Side-chain swaps in an antibody Fv against a PUB domain-containing protein

The target is a PUB domain-containing protein from Emiliania huxleyi.

Target sequence: MTEALRSHVRALRAESGEKFDAALDTCKTLLQNVLEQPDEAKFRTIRLGNAAFHQRLGQFPSGIALLRSLGFEDANAADGSPGGDGLPAYLALPASS

Starting Fv, with the heavy chain (HC) and light chain (LC) each numbered sequentially: VH: QVQLVQSGAEVKKPGSSVKVSCKASGGTFSDLSISWVRQAPGQGLEWMGWIFPYYGTTNYAQKFQGRVIITADESSNTAYMELNSLKSEDTAVYYCAKEAPGLPDPNVLGDGPIFDIWGQGTMVTVSS VL: DIVLTQTPLSLPVSLGDQASISCRSSQSLLDSDGNTYLHWYLQKPGQSPKLLIYKVSNRYSGVPDRFSGSGSGTDFTLKISRVEAEDLGVYFCSQSDDFGRVTFGAGTKLELK

The two are predicted to dock like this:
Amino acid sequence: MTEALRSHVRALRAESGEKFDAALDTCKTLLQNVLEQPDEAKFRTIRLGNAAFHQRLGQFPSGIALLRSLGFEDANAADGSPGGDGLPAYLALPASS
Amino acid sequence: QVQLVQSGAEVKKPGSSVKVSCKASGGTFSDLSISWVRQAPGQGLEWMGWIFPYYGTTNYAQKFQGRVIITADESSNTAYMELNSLKSEDTAVYYCAKEAPGLPDPNVLGDGPIFDIWGQGTMVTVSS
Amino acid sequence: DIVLTQTPLSLPVSLGDQASISCRSSQSLLDSDGNTYLHWYLQKPGQSPKLLIYKVSNRYSGVPDRFSGSGSGTDFTLKISRVEAEDLGVYFCSQSDDFGRVTFGAGTKLELK
């Protein structure tokens, strides 16, 4: 585990409090899905407005930072359109990752 | 518990616009993913689009693309749906609904919305 | 778009009857993750829809166990083992995708004979 990854996990614990186990489990699940089915596009795209995702992980800034450190990038790829101003609708893991 | 309360009924002429409000209480508004769904009299339900107020991002059903604008005002905990260029076929009850959080399967992160809380509905009548 | 076809459109019953409502999808709803994102809502007269069953067979909180959902692929069924007066209304099946898009069936009206 890299030092940067350890730092994000530590910050996530501080931010999430009693929700930390759920947040970490969500991150593990997202990664496991990609590893087990690397060609499946649905597992490489996270809708930020997904209520389960937001409740468990996405509401925590360090949760988002953790996903970005693992290669997820901002996207408005519902149809490939560039986003509105600033904030993304999705996080996407490029296929080369 | 979250509650969604909508604005009152409206009567509109063809070619005009309507803006329906949906005020949330009993939760953190920016955390709610809000959809708009309509129902013509005696007809089924039709999803129009969603907004995620935390980022202000939206997605619209193709049928309504270019005519619908969904917005959110975090200061008033209110989402809005504006439908332009009204036709008689747009006569319907318009509902707002929120996506259910924390359903018991944490592995459904690519999952689409399941609506657990609905507003009371707003009747919009379009007639000459 | 995915089309959901419900049958019957009207289902007259007596209280205490078993009821069965069908929903057929124009294409398989089995997702690559092994889940099927097919849901059921009940709209009682004069009310907003209420969530009843999610992902084929899971009862939402507070839904009585006389409601059950089943099916796979393109064919799905909602069953009510003993219809009560509070069960009358219109039942909608719904599907959702990973971009947050939703479609509904046309509805099945459960009504007294």

All structures and changes in binding described here are computed predictions, untested by experiment.

The first mutant, HC G110S, has reduced predicted engagement of the target relative to the starting design. The glycine, in CDR-H3, only grazes target K42 and N50, and the serine version cannot be placed reliably. The loop may need glycine's small size or backbone freedom here. The starting design remains the current lead.

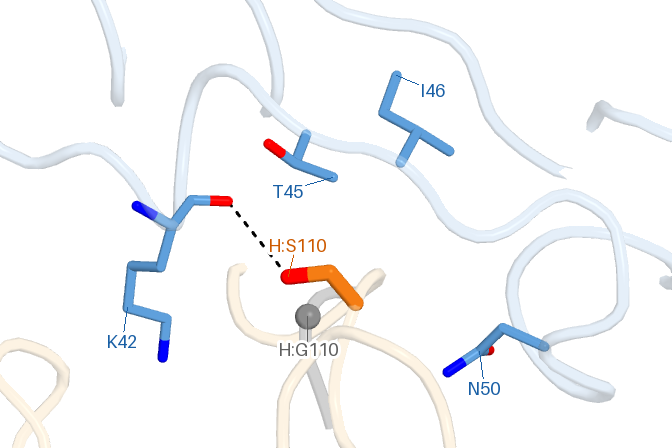
HC G110S near target K42, T45, I46 and N50, with the old side chain gray, the new one orange and target residues blue. Only one of the repeated predictions is pictured each time, with dashes for its possible hydrogen bonds; some don't hold up in repeat predictions, and the text doesn't count them.

Relative to the current lead, HC E99W makes the Fv a far poorer predicted binder. This CDR-H3 glutamate forms a salt bridge with target R47, rests against target A51 and hydrogen-bonds to its backbone. Tryptophan is bulky and uncharged, so losing the salt bridge is a likely cause, although no dependable model of the complex emerges.

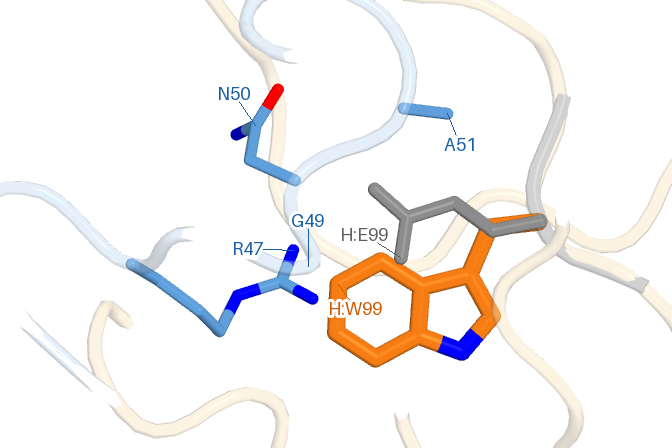
HC E99W laid onto the earlier design's pose, with target R47, G49, N50 and A51.

Once HC N59E + LC G100Y is introduced, the Fv is predicted to bind more weakly. HC N59 in CDR-H2 lightly touches target Y90, as LC G100 in CDR-L3 does target R47. The mutant's placement is uncertain, and either the added charge or the added bulk could be responsible.

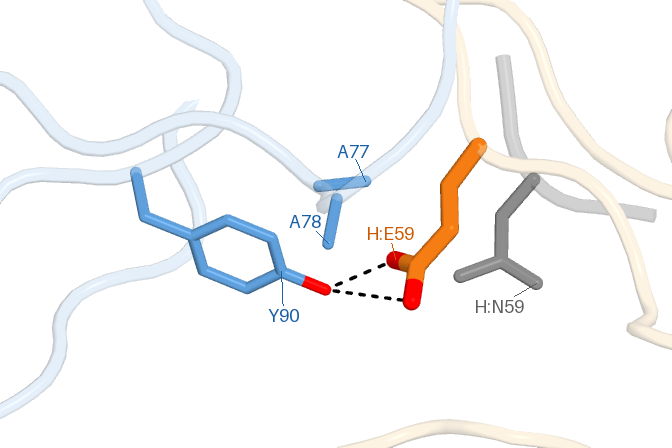
HC N59E beside target A77, A78 and Y90.

With HC F52Q, predicted engagement is comparable to that of the current lead. The CDR-H2 phenylalanine lies against target L48, G49 and H54, and glutamine retains G49 and H54. Nearby, the HC S30 backbone gains a hydrogen bond to target H54, HC S33 gains one to the target G49 backbone, and HC W50 settles against that glycine. These gains may offset the lost ring. The swap is not kept.

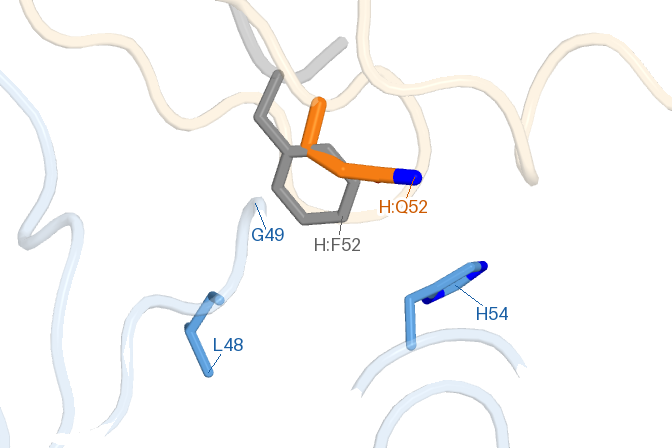
HC F52Q with target L48, G49 and H54.

LC S32Q + LC D33E makes the Fv a poorer predicted binder than the current lead. In CDR-L1, the serine hydrogen-bonds to target E40 and the aspartate forms a salt bridge with target K42. The longer replacements lose both interactions and meet target Q37 instead. LC E33 still touches target F43 but sits near the like charge of target E36, which suggests that a charge's reach matters as well as its sign.

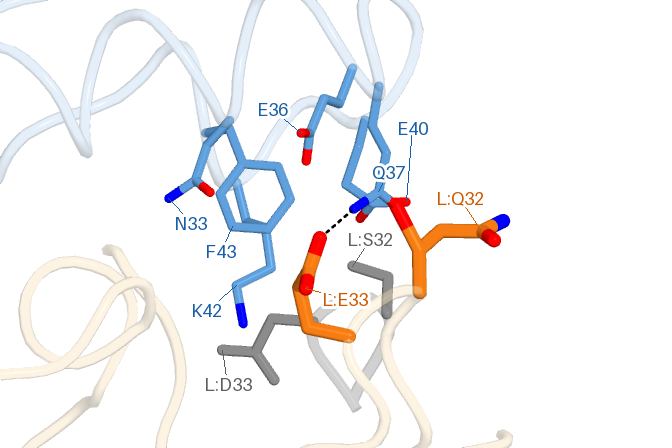
LC S32Q + LC D33E among target E36, Q37, E40, K42 and F43.

Once HC G110E + LC D33V is in place, predicted binding becomes far weaker. Valine cannot make the salt bridge from LC D33 to target K42, and glutamate replaces a glycine where even serine is unfavorable. Both swaps plausibly hurt, but the mutant has no trustworthy pose and their shares are unknown.

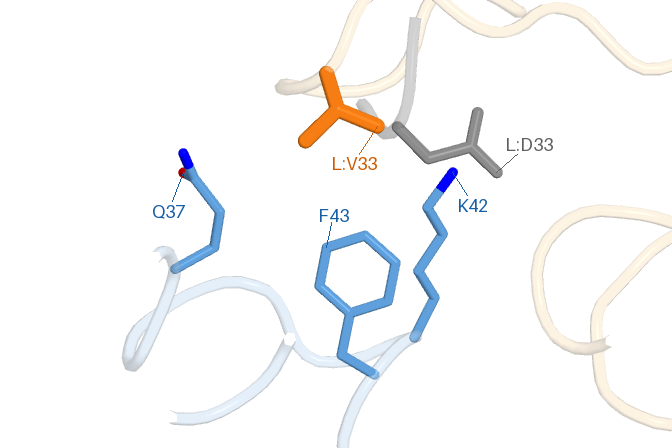
LC D33V near target Q37, K42 and F43.

HC P106Y improves predicted engagement relative to the current lead. The CDR-H3 proline scarcely reaches target R56, whereas tyrosine lies against this helical residue. An aromatic ring offers a broad surface to arginine's long side chain and flat charged end, which probably explains the gain. This mutant becomes the current lead.

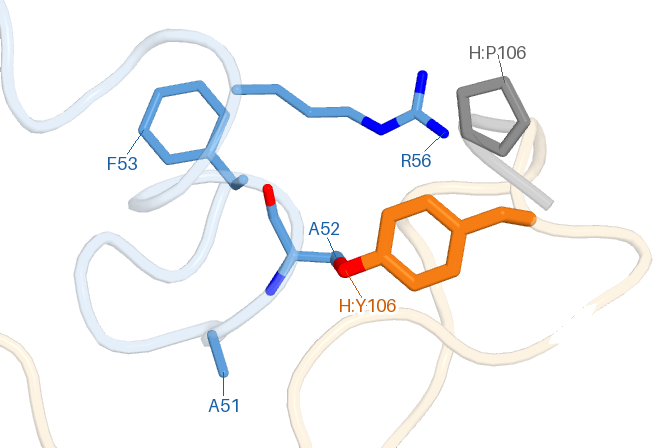
HC P106Y with target A51, A52, F53 and R56.

Relative to the new lead, HC E99H + LC F99Q makes a far poorer predicted binder. Histidine lacks the negative charge that pairs with target R47, while glutamine removes a CDR-L3 ring resting on target A78 and Y90. No reliable complex results. The earlier tryptophan mutant casts suspicion on losing HC E99, though this pair does not isolate it.

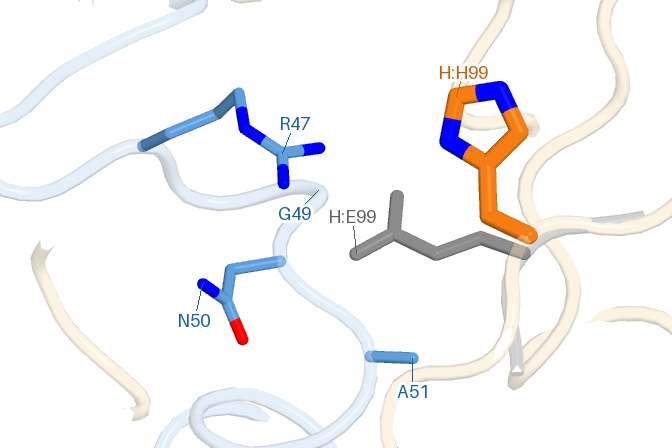
HC E99H laid onto the earlier design's pose, with target R47, G49, N50 and A51.

Once HC P104I is introduced, the Fv is expected to bind far more weakly. This proline has no lasting contact with the target and the mutant finds no clear pose, so contacts do not explain the loss. Proline restricts the backbone and may hold CDR-H3 in a useful shape.

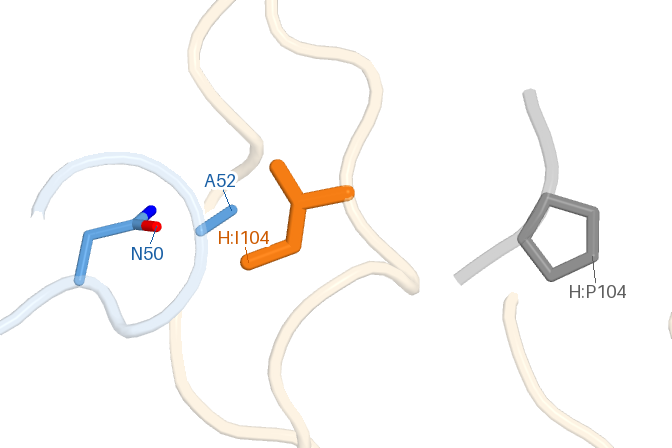
HC P104I laid onto the earlier design's pose, near target N50 and A52.

With HC P101T + HC Y106P, predicted engagement falls far below that of the current lead. Restoring proline at HC 106 gives up the ring against target R56, and threonine replaces a proline that just brushes target A51 and Q55. The reversal probably accounts for some of the loss, while threonine's part is unclear without a dependable structure.

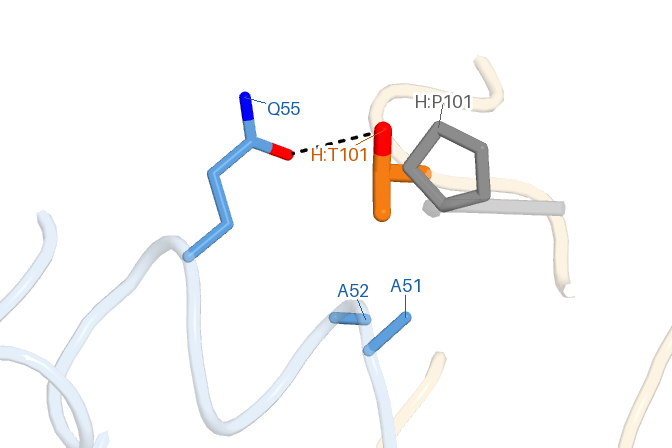
HC P101T beside target A51, A52 and Q55.

Relative to the current lead, HC P101A + LC F99Q makes the Fv a better predicted binder. Alanine sits against target A51, which proline only skimmed. Glutamine gives up the ring's packing on target A78 and Y90, but the backbone hydrogen bond from LC 99 to target Y90 survives. Elsewhere, HC T57 meets target P82, and HC T58 and HC Y60 bond backbone to backbone with target S81 and D79, respectively, while LC D98 loses a salt bridge to target K42.

Neither swap can be credited alone, and both enter the current lead. That LC F99Q is tolerated here further implicates HC E99H in their earlier pairing.

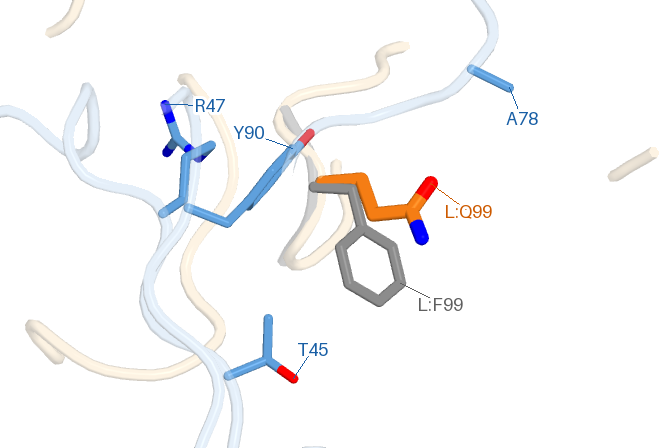
LC F99Q with target T45, R47, A78 and Y90.

Once HC T58H + HC P104I is added, predicted binding becomes far weaker. Histidine loses threonine's hydrogen bonds to target S81 and hardly touches that loop. Neighboring CDR-H2 contacts shift away from target P82 and P88 toward target G58, Q59 and G83. Isoleucine does reach target A52, but its large penalty as a single swap makes it the likelier culprit. A new contact may not repay a disturbed loop.

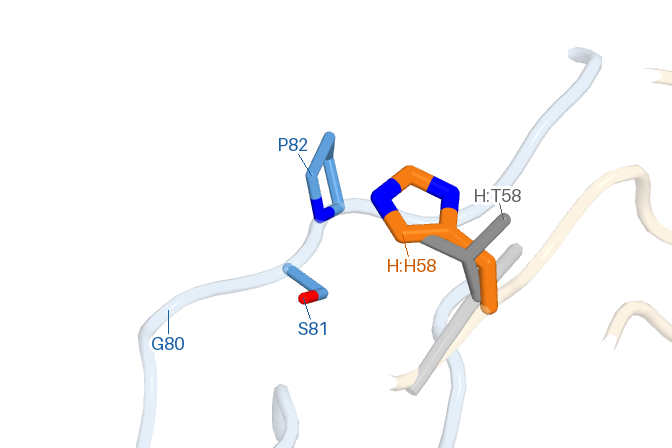
HC T58H near target G80, S81 and P82.

HC S33L + LC Y37F greatly reduces predicted engagement relative to the current lead. The CDR-H1 serine makes glancing contact with target R47 and G49, and the CDR-L1 tyrosine with target K42. Leucine may crowd its site, and phenylalanine removes a hydroxyl near a charged residue. With no convincing pose, both explanations remain tentative.

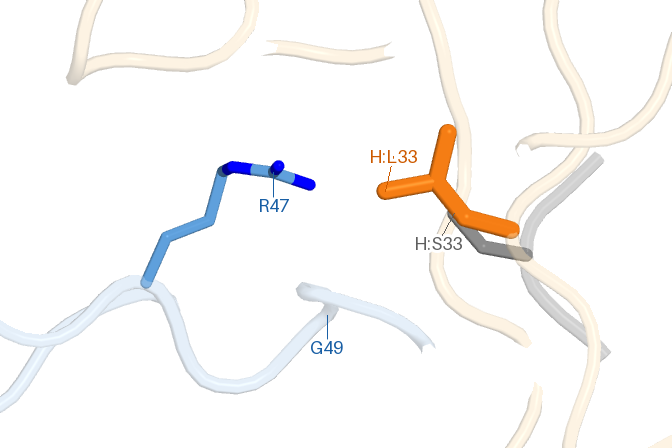
HC S33L beside target R47 and G49.

Compared with the current lead, HC D31G + HC Y106D makes a far poorer predicted binder. The CDR-H1 aspartate lies against target H54 and hydrogen-bonds to it, while the tyrosine now rests on target A52. The mutant cannot be positioned with confidence, but removing one side chain and trading the other's ring for a short acid could each be costly.

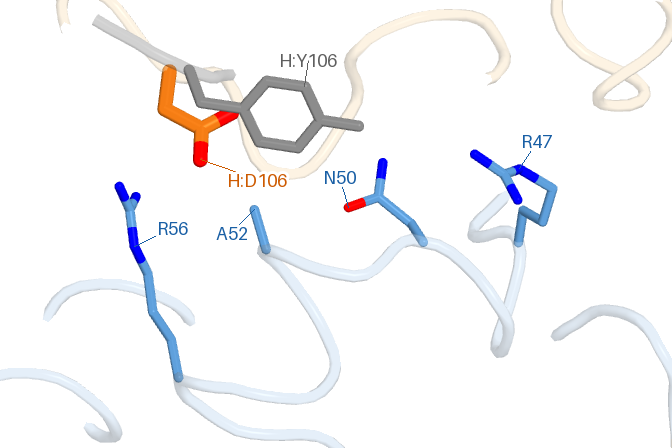
HC Y106D with target R47, N50, A52 and R56.

Once HC F52L + HC T58H is introduced, the Fv is predicted to bind more tightly than the current lead. Leucine keeps contact with target G49 and H54 while releasing target L48. Histidine exchanges threonine's bonds to target S81 for packing on target G83 and a hydrogen bond to its backbone. HC W50 gains contact with target G49 and A89, and HC Y54 with target Q59, while HC Y55 leaves target L48 and P88, and HC T57 leaves target P82.

CDR-H2 appears to reseat as a whole, so the credit belongs to the pair, and both swaps are kept. Since histidine is acceptable here, HC P104I looks still more likely to explain their earlier joint loss.

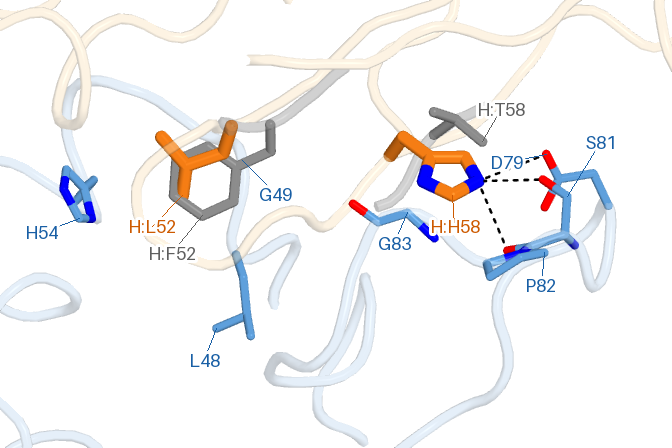
HC F52L + HC T58H among target L48, G49, H54, S81, P82 and G83.

The best design overall carries HC F52L + HC T58H + HC P101A + HC P106Y + LC F99Q. It is predicted to bind far better than the starting Fv, and its interface is modelled with moderate confidence.

Final sequence: VH: QVQLVQSGAEVKKPGSSVKVSCKASGGTFSDLSISWVRQAPGQGLEWMGWILPYYGTHNYAQKFQGRVIITADESSNTAYMELNSLKSEDTAVYYCAKEAAGLPDYNVLGDGPIFDIWGQGTMVTVSS VL: DIVLTQTPLSLPVSLGDQASISCRSSQSLLDSDGNTYLHWYLQKPGQSPKLLIYKVSNRYSGVPDRFSGSGSGTDFTLKISRVEAEDLGVYFCSQSDDQGRVTFGAGTKLELK

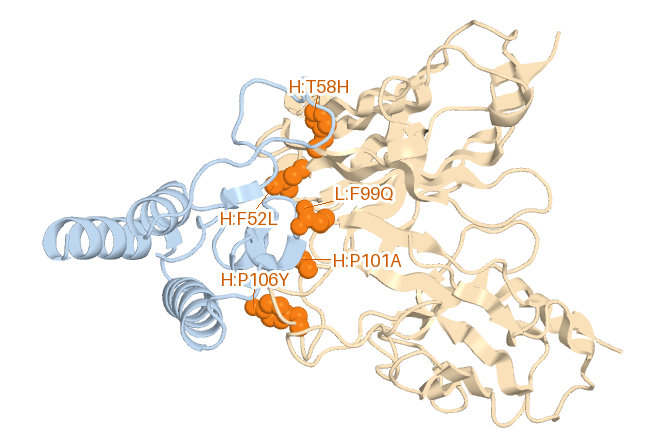
The whole final complex, with the target pale blue, the binder pale orange and side chains that differ from the start as orange spheres.

The predictions favor a binder centered on the target stretch from R47 to R56. In CDR-H3, that means glutamate at HC 99 for target R47 and an aromatic tyrosine at HC 106 for target A52 and R56, the only gain traced to a single swap. Alanine at HC 101 fits against target A51 and Q55. The unvaried HC V108 and HC L109 add nonpolar contact with the target's helices, and the backbones of HC V108 and HC D111 hydrogen-bond to target N50.

Around this center, HC D31 bonds to target H54, and the aromatic HC W50, Y54 and Y55 cover the neighboring surface. HC 52 needs no ring, and leucine there works well alongside histidine at HC 58. On the light chain, the models favor short polar and acidic residues at LC 31 to 33, facing target E40, K42 and F43. Glutamine can serve at LC 99, whose backbone bonds to target Y90.

The predictions argue against replacing HC E99, HC P104 or HC G110, the last two probably for reasons of loop shape or space. With less certainty, because the swaps come in pairs, they also discourage removing HC D31 or HC Y106, lengthening or neutralizing LC D33, and adding bulk at HC S33 or LC G100.